A binder for this site on the 8-oxo-dGTP diphosphatase from Reichenbachiella faced a mixed chemical problem. The strands and loops of the site placed acidic and basic side chains among hydrophobic ones, so a partner had to cover nonpolar surface while compensating polar groups for the water they lost. All structures and binding outcomes described here were computed rather than measured, and may be mistaken.

The target sequence was: MGSEEIKSIFGNKVRVRVMGVLVQDQCVLLLNHSGLNDEDELWLPPGGGVEFGEHSKEALIREFKEEVNIPVKICDFLGVNEFISDELHAVELFFVVEQIGGKLRLGDDPEMSGNSILKEARWMNIQSLKQMNKNCLHGLFHGIESLDDLFDKQGFFNIGNNP

The starting design, a minibinder of 67 residues, was: MTAREKAFALLAELEKKMPESAFEKVIINVRLEAYQPGESGEIEDMTEEEAEEIIEYLEEKLEEANQ

In silico complex, binder last:
Amino acid sequence: MGSEEIKSIFGNKVRVRVMGVLVQDQCVLLLNHSGLNDEDELWLPPGGGVEFGEHSKEALIREFKEEVNIPVKICDFLGVNEFISDELHAVELFFVVEQIGGKLRLGDDPEMSGNSILKEARWMNIQSLKQMNKNCLHGLFHGIESLDDLFDKQGFFNIGNNP
Amino acid sequence: MTAREKAFALLAELEKKMPESAFEKVIINVRLEAYQPGESGEIEDMTEEEAEEIIEYLEEKLEEANQ
């Protein structure tokens, strides 16, 4: 599938994505994605697109099982981010989640052709987040001084796109 | 055989029996299961307790590779 077919499928549409903030022992769980930026490295919370006919919370639980093989419960709503680029528009919903069992394992993620590939799952503490190249880290984590800053709800986030 | 010795023996067999990309994912998952959030370490430096956490996983992967 070429880039024009991907633009035809996903371009010119507003997509809803859900992401789960899972914090344990002062670390947040992030997944490294290839194919989403020039750096070929983008650390995001587990999550993905809401499918037609699927409730947002159901999508998030499904994505955690698919991507990292753990059951979660949704504890709170954190906020909304809009991601807008030349070809893509996504409304991202962030929830606070809690692991309710299982053992963490990076899943086989057969993403849609050419969009993204999960390369790694990692627990990251605040020092690691602050040292990371900001172009490789979701903007939710930019400029925070502690992981507790994530739980001070800010409502509507606005993470950079092409100006 | 200690847990570390068993784990390393299983890893060596897996490396021989699977493609590099599949083995790299095994290494990622070993790190995720063996180390707690906030810990870091090389596979070679895992403790006996950490090695014990991954034996069942490695045995499952080896059984899959032999089928």

The binder met the target through its second helix, the following loop and its third helix. Each candidate carried one or two replacements in the binder and was compared with the parent sequence, meaning the best design up to that point.

## Candidate 1: positions 33 and 60

The first candidate combined p.Glu33His and p.Glu60Asp. Glu33 had formed salt bridges with target Lys103 and Arg105, and Glu60 with the same arginine. In the prediction, the pair appeared to impair binding. No reliable pose emerged, but histidine, being mostly neutral, and aspartate, being shorter, may have paired less well with these basic residues.

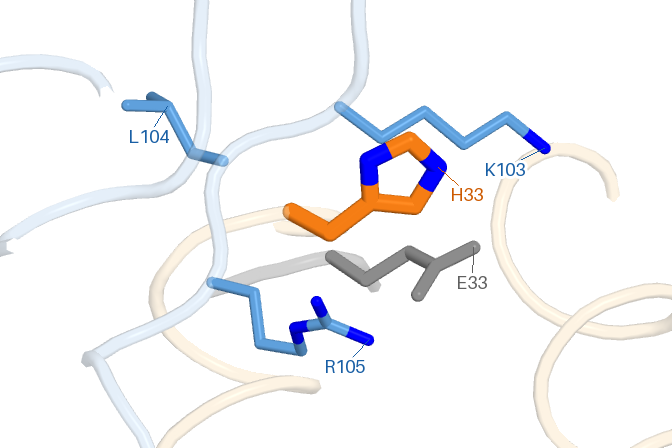
Binder p.Glu33His beside target Lys103, Leu104 and Arg105, with the old side chain gray, the new one orange and target residues blue. In every panel, a dashed line is a polar contact in that particular model; the discussion ignores those that don't recur across predictions.

## Candidate 2: positions 57 and 60

The replacements p.Tyr57Asp and p.Glu60Gln altered a ring that lay against target Arg105 and a carboxylate that paired with it. Set against the parent sequence, the variant showed inferior predicted binding. Its placement was uncertain; lost packing or lost ion pairing could have been responsible.

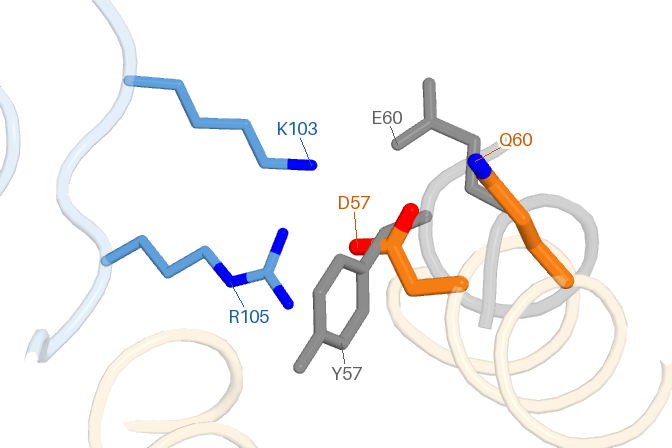
Binder p.Tyr57Asp and p.Glu60Gln near target Lys103 and Arg105.

## Candidate 3: position 27

In the second helix, p.Ile27Leu changed a residue with no persistent target contact. Computationally, this binder bound comparably to the parent sequence, which was retained. Leucine made no lasting contact either, probably explaining why the exchange of isomers mattered little.

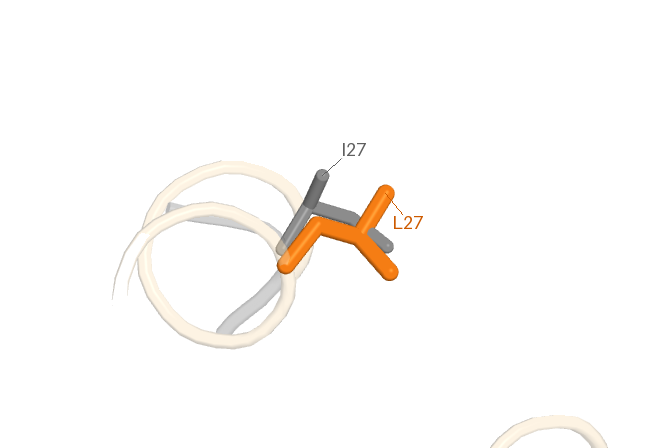
Binder p.Ile27Leu, with no target residue near enough to draw.

## Candidate 4: position 29

The replacement p.Asn29Leu removed an amide from a residue that rested on target Arg105 and hydrogen-bonded to the backbone of Leu106. The interface was predicted to become much weaker, and no dependable pose was obtained. Leucine is similar in size but has no side-chain donor or acceptor, which suggested that the hydrogen bond mattered.

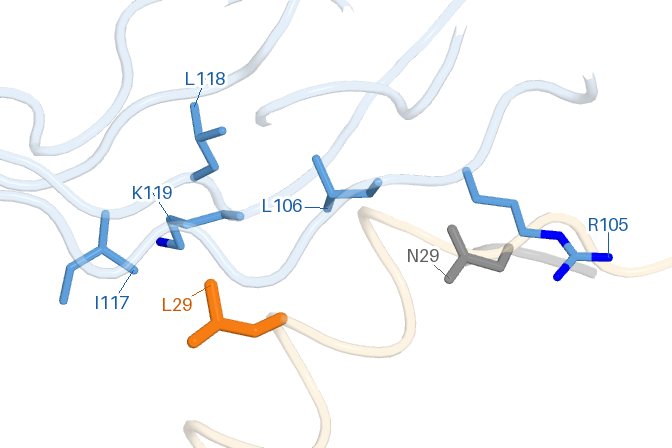
Binder p.Asn29Leu, laid onto the parent's pose, near target Arg105, Leu106 and Leu118.

## Candidate 5: position 25

Before p.Lys25Asn, the lysine had hydrogen-bonded to the backbone of target Gly107 and formed a salt bridge with Asp108. Against the parent sequence, the candidate likely lost on predicted binding. Its contacts were unresolved, although a short, neutral asparagine would plausibly have struggled to engage that target loop.

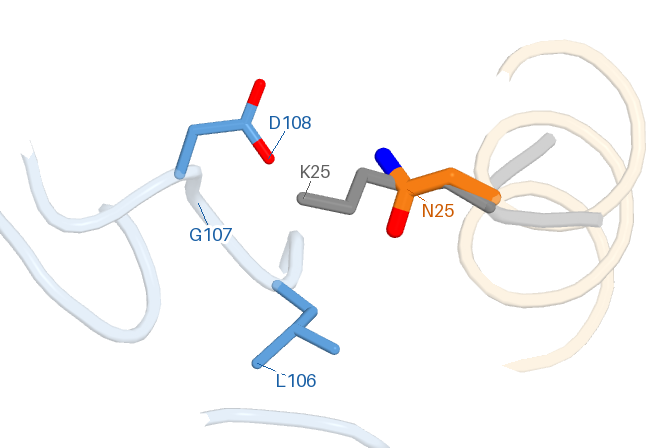
Binder p.Lys25Asn beside target Leu106, Gly107 and Asp108.

## Candidate 6: position 41

The replacement p.Gly41Lys added a side chain at a loop position lacking steady target contact. It appeared to improve modelled binding and entered the parent sequence. Lys41 did not engage the target consistently either; elsewhere, binder Asn29 gained packing against target Leu106, while binder Pro37 lost it with target Gln24. The contacts did not explain the gain, though replacing glycine may have restrained the loop.

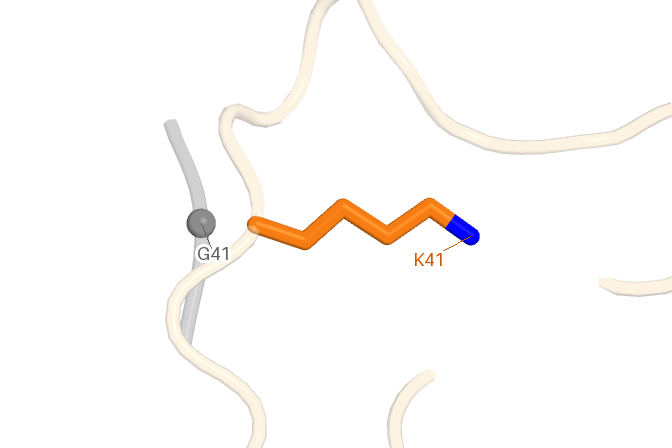
Binder p.Gly41Lys, with no target residue within drawing range.

## Candidate 7: position 28

In p.Ile28Tyr, a phenolic ring replaced a branched side chain lying against target Leu106 and Glu120. Compared with the new parent sequence, the variant was far inferior in computed binding. It could not be placed reliably, perhaps because the ring fitted poorly where isoleucine had sat.

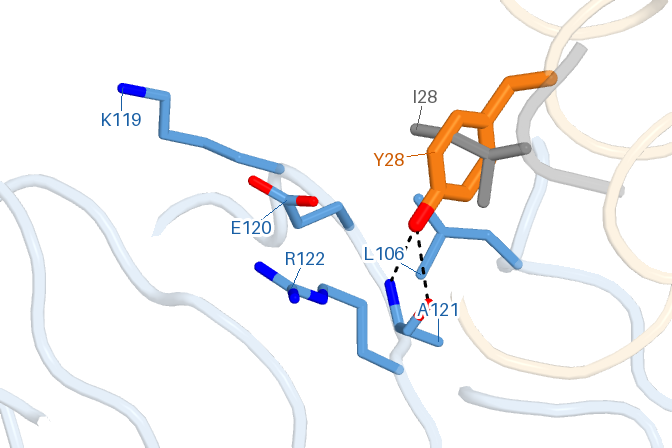
Binder p.Ile28Tyr near target Leu106, Lys119 and Glu120.

## Candidate 8: positions 29 and 37

This candidate joined p.Asn29Glu with p.Pro37Met. Asn29 had touched target Arg105 and Leu106, bonding to the latter's backbone, while Pro37, in the loop, had rested on target Cys27 and Trp123. Computationally, the binder bound very unfavorably relative to its parent. No trustworthy pose resulted, and either a disrupted hydrogen bond or a loosened loop could have contributed.

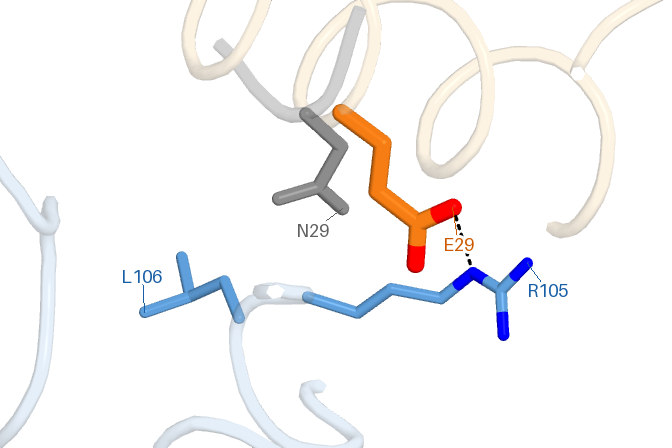
Binder p.Asn29Glu beside target Arg105 and Leu106.

## Candidate 9: position 25

The replacement p.Lys25Ser shortened the residue that bonded to the backbone of target Gly107 and lay against Asp108. Under this change, the interface was expected to become far weaker. The geometry remained uncertain, but serine, like asparagine, presumably lacked the necessary reach or charge.

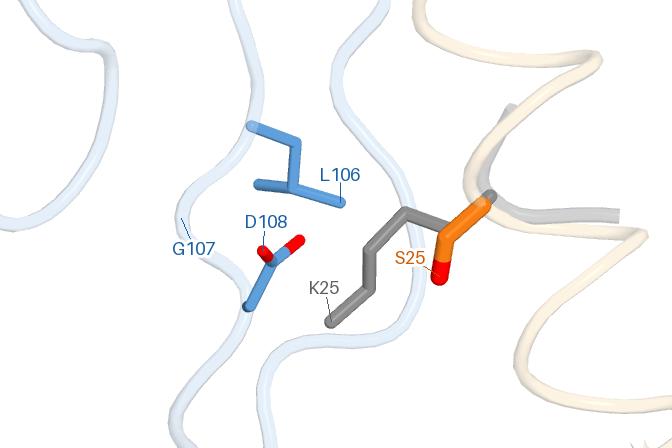
Binder p.Lys25Ser near target Leu106, Gly107 and Asp108.

## Candidate 10: position 37

With p.Pro37Arg, the proline touching target Cys27 and Trp123 was changed alone. The candidate likely lost to the parent sequence on predicted binding, and by a wide margin. No convincing pose was found; a long, charged chain was probably a poor substitute for a compact nonpolar ring.

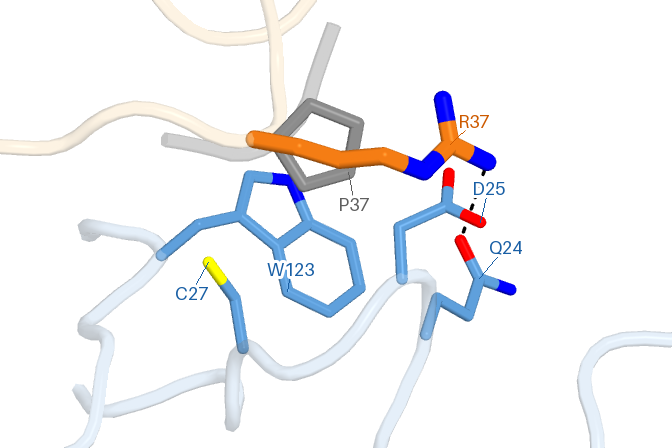
Binder p.Pro37Arg near target Gln24, Asp25, Cys27 and Trp123.

## Candidate 11: positions 36 and 40

The loop replacements p.Gln36Arg and p.Ser40Glu came together. Gln36 had only grazed target Asp25, and Ser40 had no stable target contact. The pair appeared to improve predicted binding, and both were carried forward. Arg36 formed a salt bridge with target Asp25, whereas Glu40 found no steady partner on the target. Binder Pro37 regained target Gln24, and binder Asn29 lost its packing against target Leu106. The new ion pair was a plausible cause, although neither replacement was tested alone.

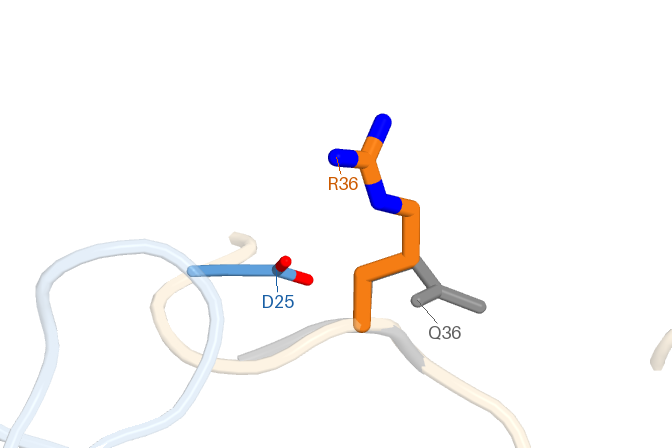
Binder p.Gln36Arg beside target Asp25.

## Candidate 12: position 37

The replacement p.Pro37Trp enlarged a residue now nestled among target Gln24, Asp25, Cys27 and Trp123. Set against the updated parent sequence, its modelled binding was greatly inferior. Tryptophan kept target Gln24 and Asp25 but lost Cys27 and Trp123, suggesting that it could not occupy proline's niche. Binder Ile28 gained contact with target Leu106, while binder Arg31 approached the like-charged target Arg122.

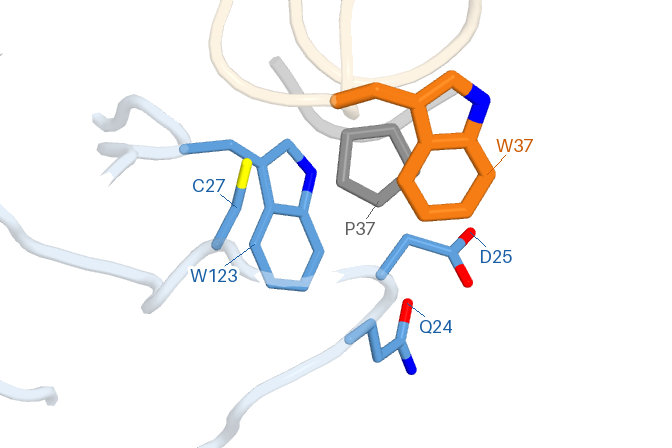
Binder p.Pro37Trp with target Gln24, Asp25, Cys27 and Trp123.

## Candidate 13: positions 32 and 37

Together, p.Leu32Asp and p.Pro37Lys replaced the leucine covering target Leu104 and Ala121 and the proline seated against target Cys27, Trp123 and their neighbors. Computationally, this binder bound far less favorably than its parent. Its pose was unresolved, but placing charges against largely nonpolar surface probably carried a desolvation cost.

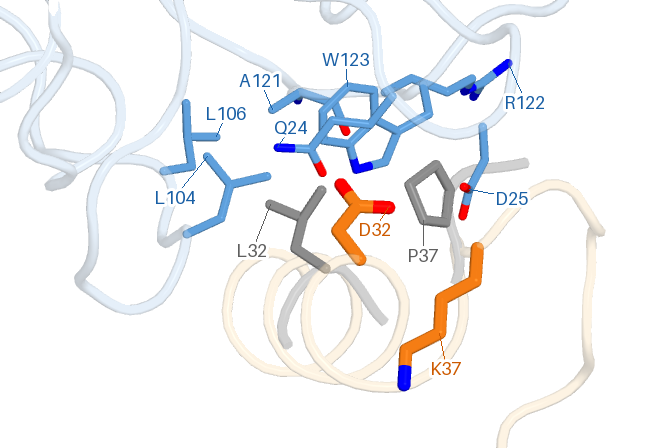
Binder p.Leu32Asp and p.Pro37Lys, laid onto the parent's pose, near target Gln24, Leu104, Ala121 and Trp123.

## Candidate 14: positions 25 and 33

This candidate carried p.Lys25Arg and p.Glu33Gln. Lys25 by now only brushed target Leu106, Gly107 and Asp108, while Glu33 packed and ion-paired with target Lys103. The interface was predicted to become stronger, and both replacements joined the parent sequence.

Arg25 lay against target Leu106 and hydrogen-bonded to the backbones of Gly107 and Leu118. Gln33 stayed against target Lys103 and bonded to the backbone of Leu104, while binder Glu53 gained a salt bridge and a backbone hydrogen bond with target Lys103. Guanidinium and amide groups both suit exposed backbone, so either replacement may have helped.

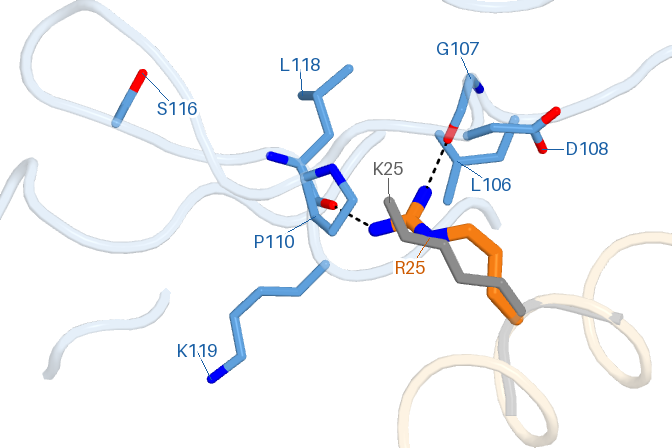
Binder p.Lys25Arg near target Leu106, Gly107, Asp108 and Leu118.

## Candidate 15: positions 36 and 57

The replacements p.Arg36Ile and p.Tyr57Trp changed the salt-bridge partner of target Asp25 and the ring against target Arg105. Against the parent sequence, they likely lost heavily on computed binding. Ile36 made no lasting contact, and although Trp57 still touched target Arg105, binder Glu60 no longer paired with that arginine. Both lost salt bridges may have contributed.

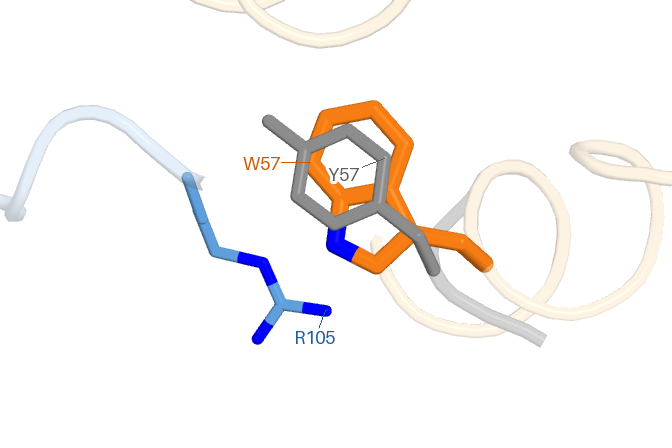
Binder p.Tyr57Trp beside target Arg105.

## Candidate 16: positions 32 and 57

In p.Leu32Met and p.Tyr57Met, methionines replaced the leucine on target Leu104 and Ala121 and the tyrosine on target Arg105. The combination appeared to impair modelled binding. Those contacts persisted, and Met32 even reached target Trp123, so the contacts left the decline unexplained. Ordering the more flexible chains may have been costly.

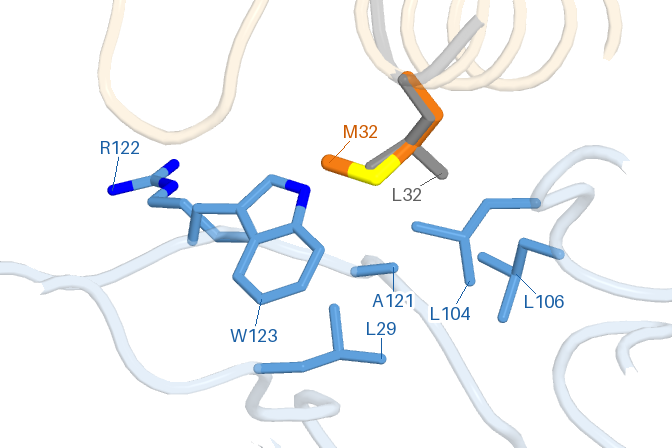
Binder p.Leu32Met near target Leu104, Ala121 and Trp123.

## Candidate 17: position 28

The replacement p.Ile28Phe introduced a ring where isoleucine touched target Glu120. Relative to the parent sequence, predicted binding proved far inferior. Phenylalanine kept that contact, leaving no evident cause, but the similar result with tyrosine pointed to aromatic shape or bulk rather than the hydroxyl group.

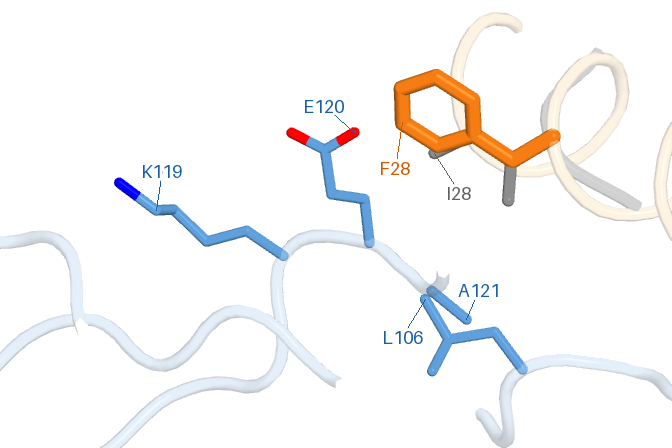
Binder p.Ile28Phe near target Leu106, Lys119, Glu120 and Ala121.

## Candidate 18: position 57

With p.Tyr57Gln, the ring against target Arg105 was removed in isolation. Computationally, the binder bound unfavorably compared with its parent. Gln57 held no steady contact, and binder Glu60 lost its salt bridge to target Arg105, suggesting that tyrosine had helped to position the arginine.

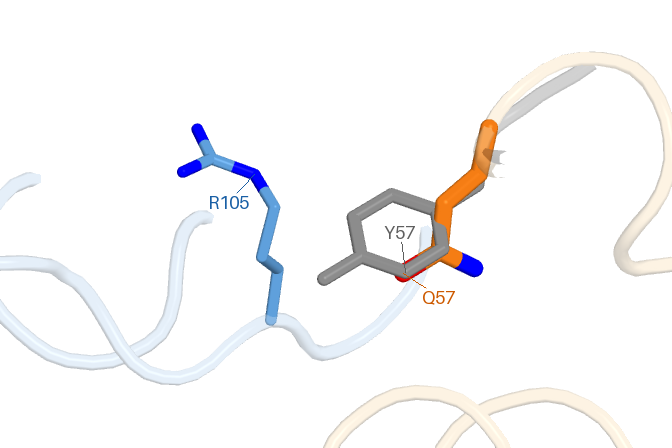
Binder p.Tyr57Gln beside target Arg105.

## Candidate 19: positions 25 and 64

This candidate paired p.Arg25Ala with p.Glu64Lys. Arg25 had engaged target Leu106, Gly107 and Leu118; Glu64, in the third helix, had paired with target Arg105 while lying near the like-charged Asp108. The interface was predicted to become much weaker. Ala25 lacked stable contacts, and Lys64 set a positive charge beside target Arg105, so lost anchoring and new repulsion were both plausible causes.

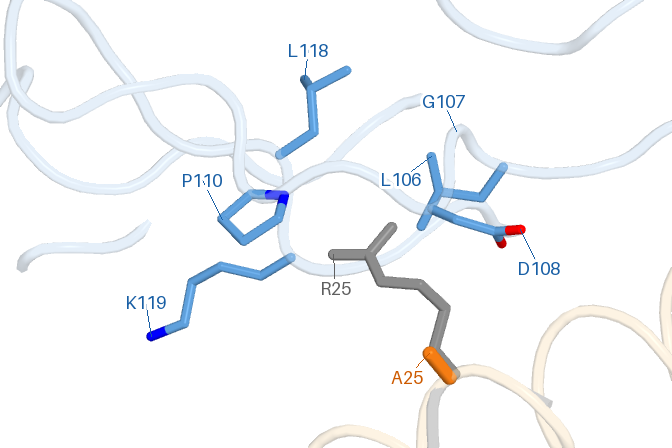
Binder p.Arg25Ala near target Leu106, Gly107 and Leu118.

## The resulting design and the preferences of the site

Candidate 14 was the best design overall, with far better predicted binding than the start and a confidently modelled interface. It carried p.Lys25Arg, p.Glu33Gln, p.Gln36Arg, p.Ser40Glu and p.Gly41Lys.

Its sequence was: MTAREKAFALLAELEKKMPESAFERVIINVRLQAYRPGEEKEIEDMTEEEAEEIIEYLEEKLEEANQ

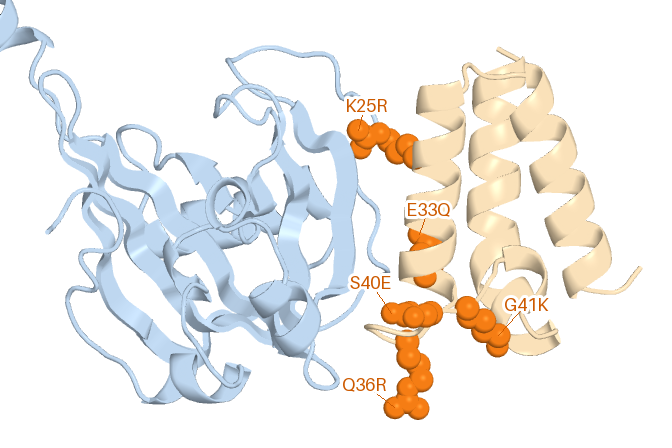
The whole final complex, with the target pale blue, the binder pale orange and side chains differing from the start as orange spheres.

The predictions favored a second helix that hydrogen-bonded to the target's backbone, using a long cation at binder position 25 and amides at 29 and 33, although Arg25 and Gln33 were only introduced together. Between these, they favored branched aliphatic residues, with Ile28 against target Glu120 and Leu32 on target Leu104 and Ala121. In the binder's loop, they preferred compact Pro37 against target Cys27 and Trp123, probably Arg36 opposite target Asp25, and lysine over glycine at 41, apparently for indirect reasons. On the third helix, they favored Tyr57 with acidic neighbors at 60 and 64 around target Arg105, while binder Glu53 met target Lys103.

The clearest things to avoid in the binder, on these predictions, were short side chains at 25, aromatic rings at 28, leucine at 29, large residues at 37 and loss of the tyrosine at 57. Paired replacements argued more tentatively against a charge at 29 or 32, a nonpolar residue at 36 and a cation at 64.